# Fitting a helical minibinder to a beta-lactamase hydrolase-like protein's phosphatase-like domain

The site posed a problem of mixed chemistry: a binder had to cover nonpolar side chains on a helix while accommodating the charged and polar groups around them. The target was the beta-lactamase hydrolase-like protein phosphatase-like domain-containing protein from Alphaproteobacteria.

Target sequence: MELHKLTDDLDVAGQIEPSDIPEIASKGIKTIICNRPDNESPGQPTFGEIDKIAQENGIKTIYHPIRAANAISDADAEIFEKELAEAEKPVLAFCRSGTRSTFIWSLSQAGKIPAQQIALTAMRAGYDISPVYQRLEK

Starting minibinder: MTEGERQARIALLREKIRVFTRGRRKLREEVRNGEVTDPAEIRRRMTFFTNLIRRAKRELAALQ

Folding the sequences together gives this model.
């Protein structure tokens, strides 16, 4: 399992397994946001399976599925920003590869930090946000 | 600006150039491998990298 640091308070990752959760807890993660809809791929853990083990390890969960990387609304990005602001930190957000989690974070920061800084931050974490970059420029 | 501040800004701009150049190379590889196929998407994303690299290079030149 590989976590990619996006900010001091936020890591992103690809699909995690229930068996990864004790290690995630040992790293100090307090909240997991699941950005992957259930039933995307054969053998995918459900959110419910992740949530059950997370609770056993003292980790809160939020189910915020993003069905398509290219269809994240501004309203959805605002909800994600609120979830991050209210969550117990540090937070881990995951989807299949971490890309959707990074995109919604990026959109949540639009107009709050410079678009180039958002892009650099994402690229340092290993994520190319060029598909949504025009939406980061106000 | 102090010399320390100038050198830190130069280092950041060089990192931007390196990071975004590597990203553009990776996108080119994805196109070659058939992982990205929509011409409009390819053009938009290549322009993104090219513009960021050019801006960083222009700013870097202004500090040297």
């Amino acid at each position: 399992m590989e976590l990619h640091k996006l900010t001091d308070d936020l890591d992103v990752a690809g699909q995690i397994e229930p068996s990864d959760i004790p290690e995630i807890a040992s790293k100090g993660i307090k909240t997991i946001i699941c950005n992957r809809p259930d039933n995307e791929s054969p053998g995918q853990p459900t959110f419910g399976e992740i949530d059950k083990i997370a609770q056993e390890n003292g980790i809160k969960t939020i189910y915020h599925p993003i069905r398509a990387a290219n269809a994240i609304s501004d309203a959805d990005a605002e909800i994600f920003e609120k979830e991050l602001a209210e969550a117990e930190k540090p937070v881990l957000a995951f989807c299949r590869s971490g890309t959707r989690s990074t995109f919604i974070w990026s959109l949540s920061q639009a107009g709050k930090i410079p678009a180039q800084q958002i892009a650099l931050t994402a690229m340092r974490a290993g994520y190319d946000i060029s598909p949504v970059y025009q939406r980061l420029e106000k | 600006m102090t010399e320390g501040e100038r050198q830190a800004r130069i280092a950041l701009l060089r990192e931007k150039i390196r990071v975004f150049t590597r990203g553009r190379r990776k996108l080119r590889e994805e196109v070659r491998n058939g992982e990205v196929t929509d011409p409009a998407e390819i053009r938009r994303r290549m322009t993104f990298f090219t513009n960021l690299i050019r801006r960083a290079k222009r700013e870097l030149a202004a500090l040297q």

The 64-residue binder presented Glu15, Lys16, Val19 and Phe20 from helix 1, and Arg44, Arg45, Phe48, Phe49 and Leu52 from helix 2. All residues numbered above 100 belong to the target. Nothing was measured: the structures were predicted, and every effect on binding was a computed judgment of the modelled interface.

## Phe48 to Gln, Phe49 to Arg and Leu52 to Gln

This helix 2 mutant was computed to be strongly unfavorable. In the parent, Phe48 lay against target Ala119, Ser130 and Tyr133, Phe49 against Asp128, and Leu52 against Gln116. With all three made polar, the binder could not be placed reliably, probably because it had lost too much nonpolar surface.

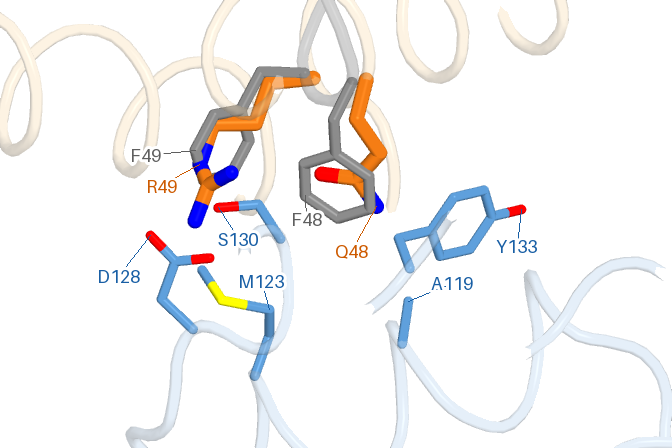
Phe48 to Gln and Phe49 to Arg, overlaid on the parent's pose, with old side chains gray, new ones orange, and target Ala119, Asp128, Ser130 and Tyr133 blue. In every panel, a dashed line is a polar contact in that particular model; the discussion ignores those that don't recur across predictions.

## Glu15 to Arg

Reversing this one charge was computed to be highly unfavorable. Binder Glu15 had formed a salt bridge with target Arg124, and the mutant had no dependable binding geometry. Arginine presumably turned an attraction into a repulsion.

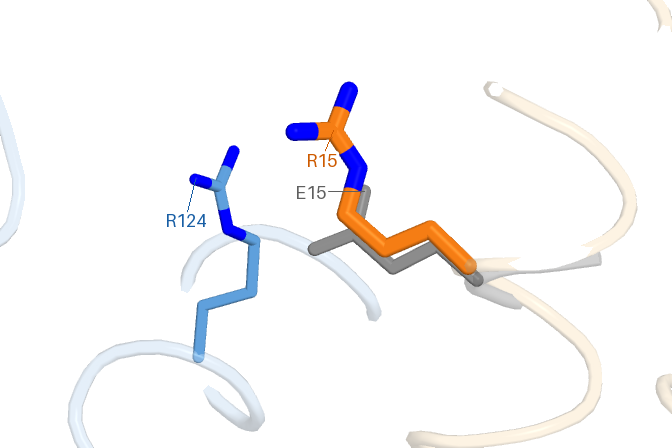
Glu15 to Arg beside target Arg124.

## Lys16 to Met

Methionine in place of Lys16 was computed to be strongly favorable, and this mutant became the parent. The lysine had hydrogen-bonded to target Gln116 and rested on Leu120. Methionine gave up that bond but packed against Gln116, Gln117 and Leu120, while binder Arg44 gained contact with Pro131. A flexible, uncharged chain may have covered this helical surface without the cost of partly burying a charge.

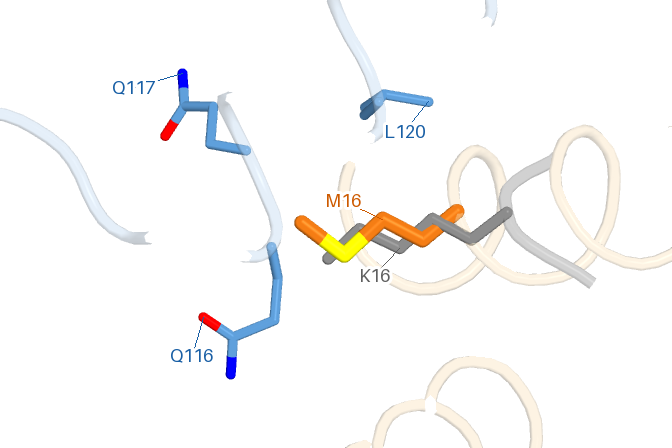
Lys16 to Met among target Gln116, Gln117 and Leu120.

## Glu15 to Gln, Phe20 to Trp and Leu52 to Phe

Together, these replacements were computed to be very unfavorable, leaving no credible complex. Glutamine removed the charge that had paired with target Arg124. The other two added bulk where Phe20 had met Ala119 and Leu120, and Leu52 had met Gln116 and Tyr133. Lost attraction, crowding or both could have been responsible.

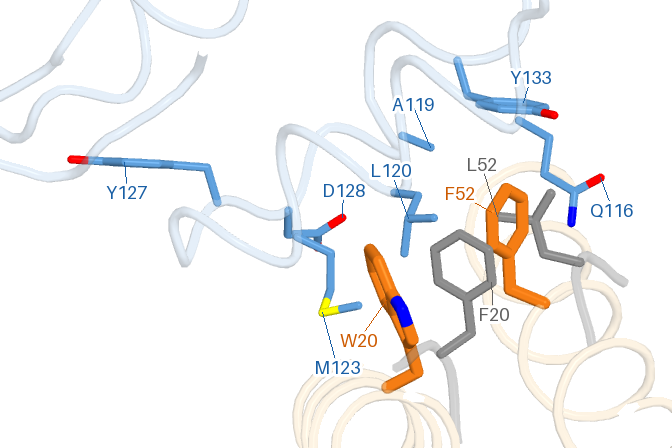
Leu52 to Phe and Phe20 to Trp near target Gln116, Ala119, Leu120 and Tyr133.

## Met16 to Gly, Arg44 to Asp and Leu52 to Lys

The computed effect was heavily unfavorable, and the binder's placement became uncertain. Glycine removed methionine's packing and may have loosened helix 1. Aspartate replaced an arginine that had hydrogen-bonded to target Ser130 and touched Pro131, while lysine put a charge where leucine had met Tyr133. Their separate costs were unresolved.

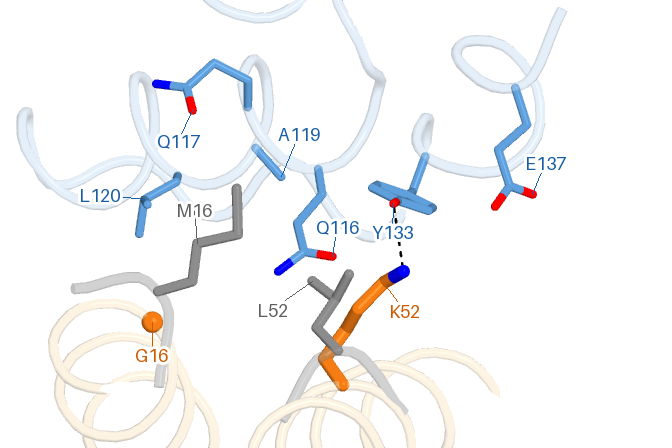
Leu52 to Lys and Met16 to Gly with target Gln116, Gln117, Leu120 and Tyr133.

## Arg45 to His and Leu52 to Ile

This pair was computed to be roughly neutral, so the parent was retained. His45 exchanged arginine's salt bridge with target Asp128 for hydrogen bonds to Asp128 and Ser130. Ile52 kept Tyr133 but lost Gln116, and binder Arg44 lost its contacts with Ser130 and Pro131. The new polar contacts may have offset the losses.

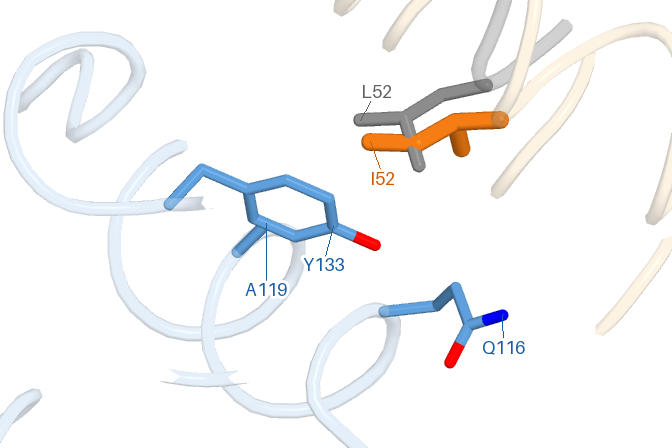
Leu52 to Ile near target Gln116, Ala119 and Tyr133.

## Leu12 to Gln, Glu15 to Arg and Arg44 to Glu

The mutant was computed to be sharply unfavorable and yielded no trustworthy pose. Leu12, on helix 1, had only grazed target Gln117 and Leu120, whereas Arg44 had engaged Ser130 and Pro131. Arg15 had already been damaging alone and could have sufficed here, so little could be inferred about the other replacements.

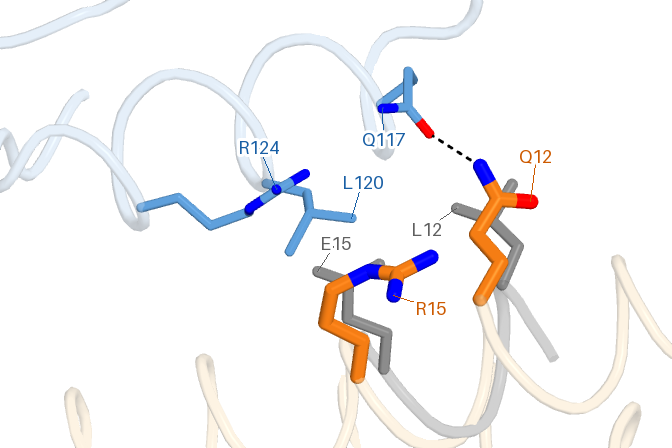
Glu15 to Arg and Leu12 to Gln with target Gln117, Leu120 and Arg124.

## Phe20 to Asn and Arg55 to Tyr

A large unfavorable effect was computed for this pair, with no reliable docking. Small, polar asparagine replaced the ring that had covered target Ala119 and Leu120. On helix 2, Arg55 had leaned on Gln116 and formed a salt bridge with Glu137, which tyrosine could not reproduce. Either change might have contributed.

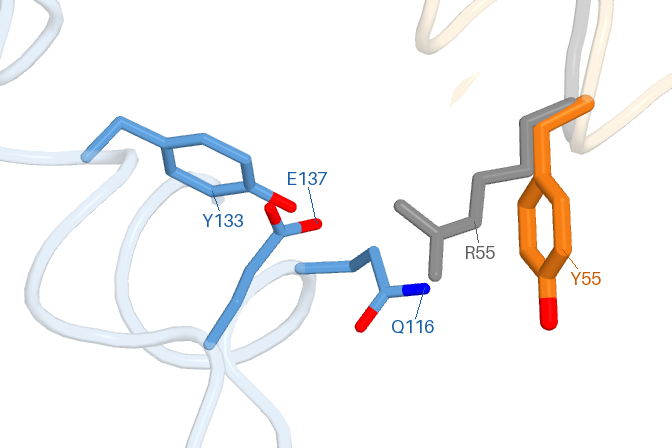
Arg55 to Tyr, overlaid on the parent's pose, near target Gln116, Tyr133 and Glu137.

## Arg44 to Thr, Arg45 to Val and Leu52 to Pro

These helix 2 replacements were computed to be strongly unfavorable, and no bound arrangement was well defined. Both arginines had reached the target loop spanning Asp128 to Pro131, probably too far for short, branched side chains. Proline, which lacks a backbone amide hydrogen, may also have distorted the helix opposite Tyr133.

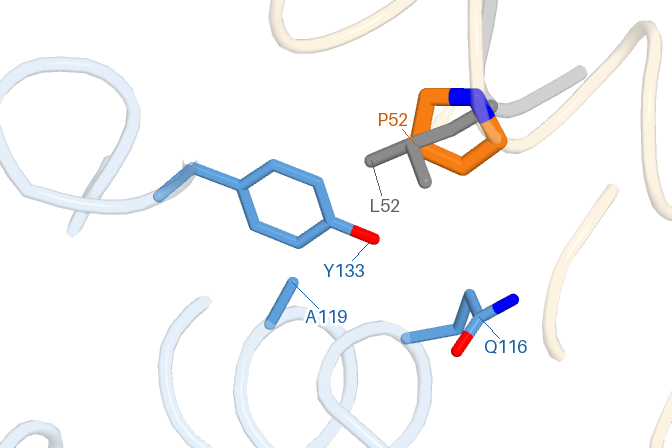
Leu52 to Pro, superimposed on the parent's pose, beside target Gln116, Ala119 and Tyr133.

## Phe20 to Met

Replacing Phe20 with methionine was computed to be highly unfavorable. Methionine still touched target Ala119 and Leu120 and added Met123, although binder Arg44 lost Pro131. These contacts did not readily explain so large a penalty. A rigid, flat ring may have filled the space better than a flexible chain.

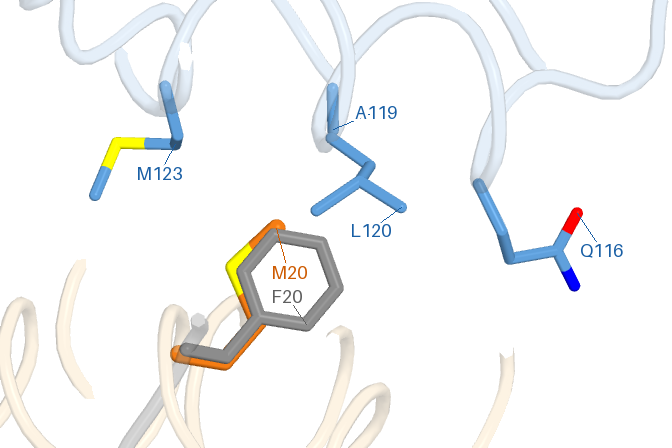
Phe20 to Met with target Ala119, Leu120 and Met123.

## Leu12 to Glu, Glu15 to Trp and Phe48 to Tyr

This combination was computed to be very unfavorable. Glu12 gained a hydrogen bond to target Gln117, and Tyr48 kept phenylalanine's contacts while adding Ile129. Trp15 lay against Arg124 but could not form the salt bridge. Losing that charge pair was a plausible cause, though it was not isolated.

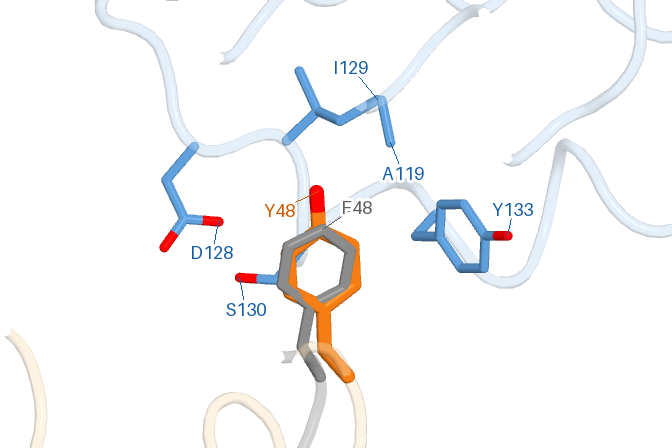
Phe48 to Tyr among target Ala119, Ile129, Ser130 and Tyr133.

## Phe20 to Leu, Phe48 to Tyr and Leu52 to Phe

Reshaping these three side chains was computed to be heavily unfavorable, and the binder shifted. Leu20 met target Met123 instead of Ala119 and Leu120, Tyr48 traded Ala119 for Met123, and Phe52 traded Tyr133 for Ala119. Binder Met16, Val19 and Arg44 each lost a contact, suggesting that the new shapes disturbed the fit of both helices.

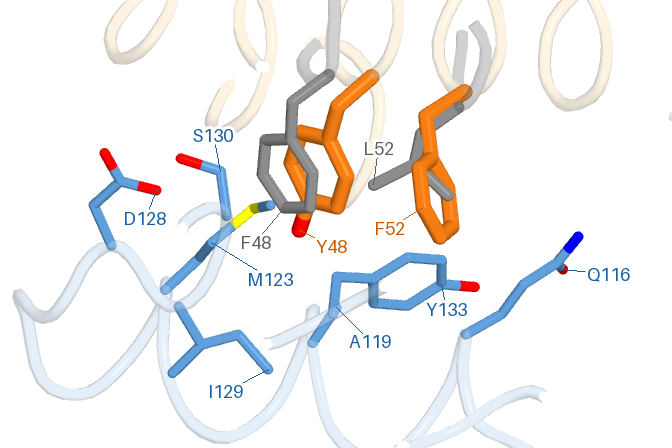
Phe48 to Tyr and Leu52 to Phe near target Gln116, Ala119, Met123 and Tyr133.

## Met16 to Val, Val19 to Ile and Phe48 to Leu

The three replacements were computed to be unfavorable by a wide margin. Val16 only brushed target Leu120, where methionine had also reached Gln116 and Gln117. Ile19 preserved contact with Leu120 and Met123, and Leu48 kept Ser130 and Tyr133 but lost Ala119. Shortening position 16 was a likely contributor, given methionine's earlier effect alone.

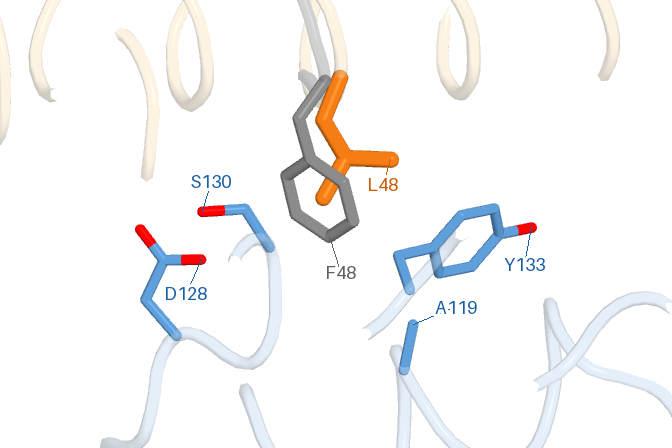
Phe48 to Leu beside target Ala119, Ser130 and Tyr133.

## Glu15 to Asp, Phe48 to Leu and Phe49 to Asp

This mutant was computed to be strongly unfavorable. Asp15 retained the salt bridge with target Arg124, and Leu48 again lost Ala119. Asp49 scarcely reached Met123, on which phenylalanine had rested. A carboxylate near that nonpolar side chain and the acidic Asp128 may have been costly.

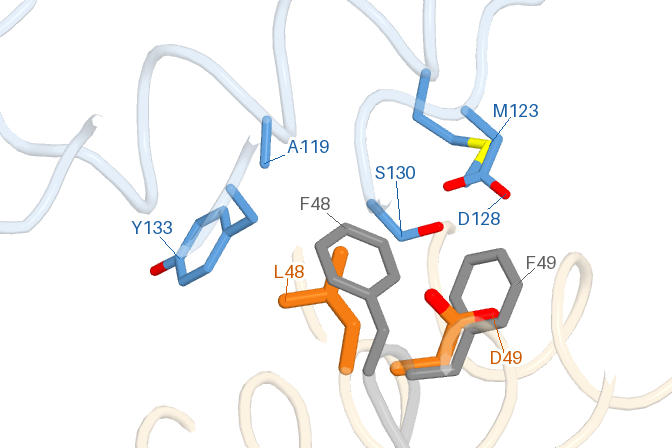
Phe48 to Leu and Phe49 to Asp with target Ala119, Met123, Asp128 and Tyr133.

## Leu12 to Phe, Phe48 to Val and Arg55 to Glu

This set was computed to be favorable, and all three replacements passed into the new parent. Phe12 packed against target Gln117 and Leu120, which leucine had only skimmed. Val48 kept Ser130 and Tyr133 without Ala119, and Glu55 gave up arginine's contacts with Gln116 and Glu137.

Binder Arg44 moved its hydrogen bond from Ser130 to the Pro131 backbone and reached Gln134, while Arg45 gained a hydrogen bond to Ser130. A smaller residue 48 may have let the arginines settle against the loop, but no replacement could be credited alone. On that reading, the two Leu48 mutants probably suffered from their other changes.

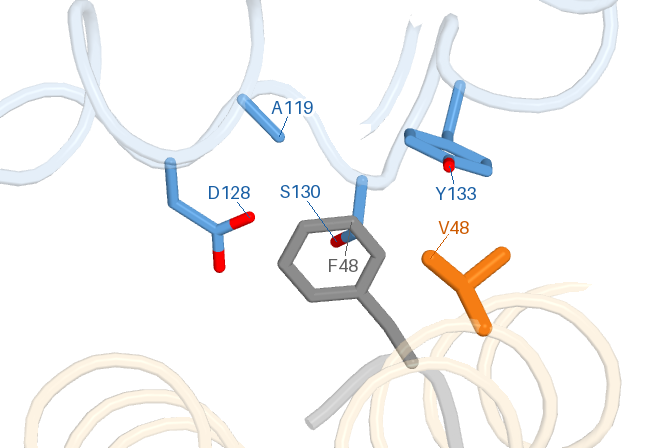
Phe48 to Val near target Ala119, Asp128, Ser130 and Tyr133.

## Leu27 to His, Arg44 to Met and Arg45 to Lys

Against the new parent, these changes were computed to be unfavorable. Position 27, on helix 1, had no lasting target contact before or after. Met44 touched target Ser130 and Pro131 but lost the backbone hydrogen bond. Lys45 kept the Asp128 salt bridge without bonding to Ser130. Arginine's multiple hydrogen-bond donors may have suited this loop better, although binder Met16, Phe49 and Leu52 also lost contacts.

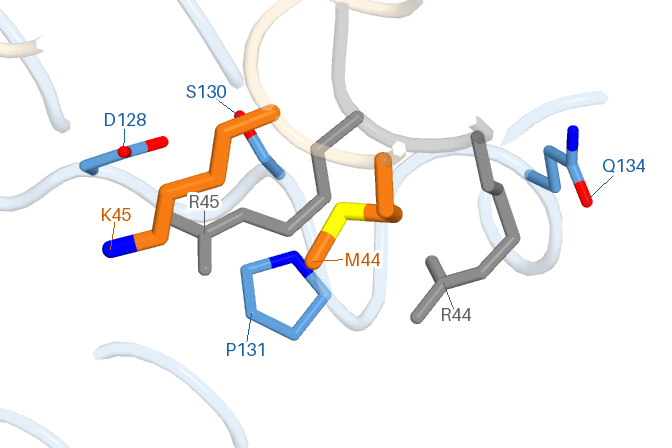
Arg45 to Lys and Arg44 to Met beside target Asp128, Ser130, Pro131 and Gln134.

## Phe12 to Leu and Glu59 to Gln

The pair was computed to be favorable and was carried forward. Restored Leu12 packed against target Leu120 but no longer Gln117. On helix 2, Gln59 lightly touched Gln116, whereas glutamate had made no steady contact. These small differences did not explain the gain, though removing a negative charge one turn from binder Glu55 might have helped.

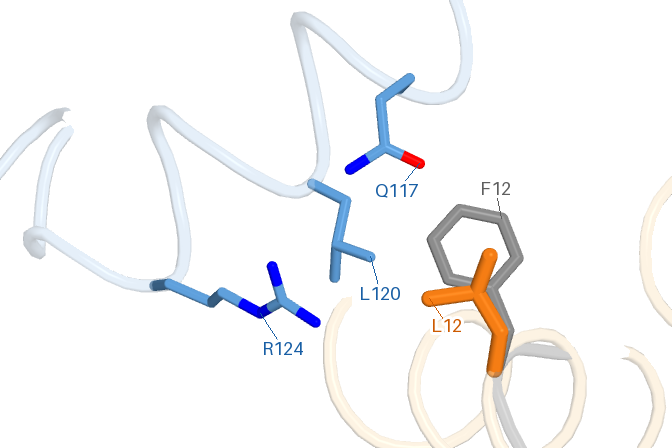
Phe12 to Leu with target Gln117, Leu120 and Arg124.

## The resulting design

That last mutant was the best overall. It differed from the start by Lys16 to Met, Phe48 to Val, Arg55 to Glu and Glu59 to Gln. Its interface was confidently predicted and was computed to be far more favorable than the original.

Final sequence: MTEGERQARIALLREMIRVFTRGRRKLREEVRNGEVTDPAEIRRRMTVFTNLIREAKRQLAALQ

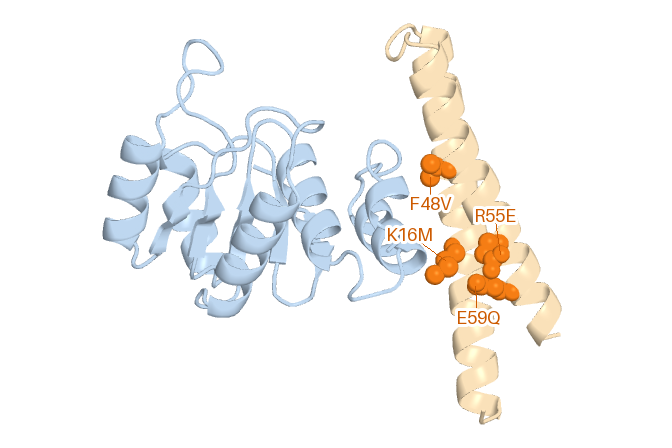
The whole final complex, with the target pale blue, the binder pale orange and side chains that differ from the start as orange spheres.

## What the predictions favored

On helix 1, the predictions favored nonpolar cover for target Ala119, Leu120 and Met123, supplied by Leu12, Met16, Val19 and Phe20, beside an acidic residue 15 paired with Arg124. Single replacements gave the firmest lessons: methionine over lysine at 16, phenylalanine over methionine at 20, and glutamate over arginine at 15.

On helix 2, the evidence came from combined replacements. It favored hydrogen-bond donors at 44 and 45 facing the loop from Asp128 to Pro131, with arginine serving at both and histidine tolerated at 45 in one mutant. Nonpolar Val48, Phe49 and Leu52 together covered Gln116, Met123, Ser130 and Tyr133. Neither a ring at 48 nor a salt bridge from 55 was required.

The changes to avoid were a positive charge facing Arg124, loss of the Phe20 ring and, less certainly, a short residue 16, charged residues at 49 or 52, and proline or added bulk at 52.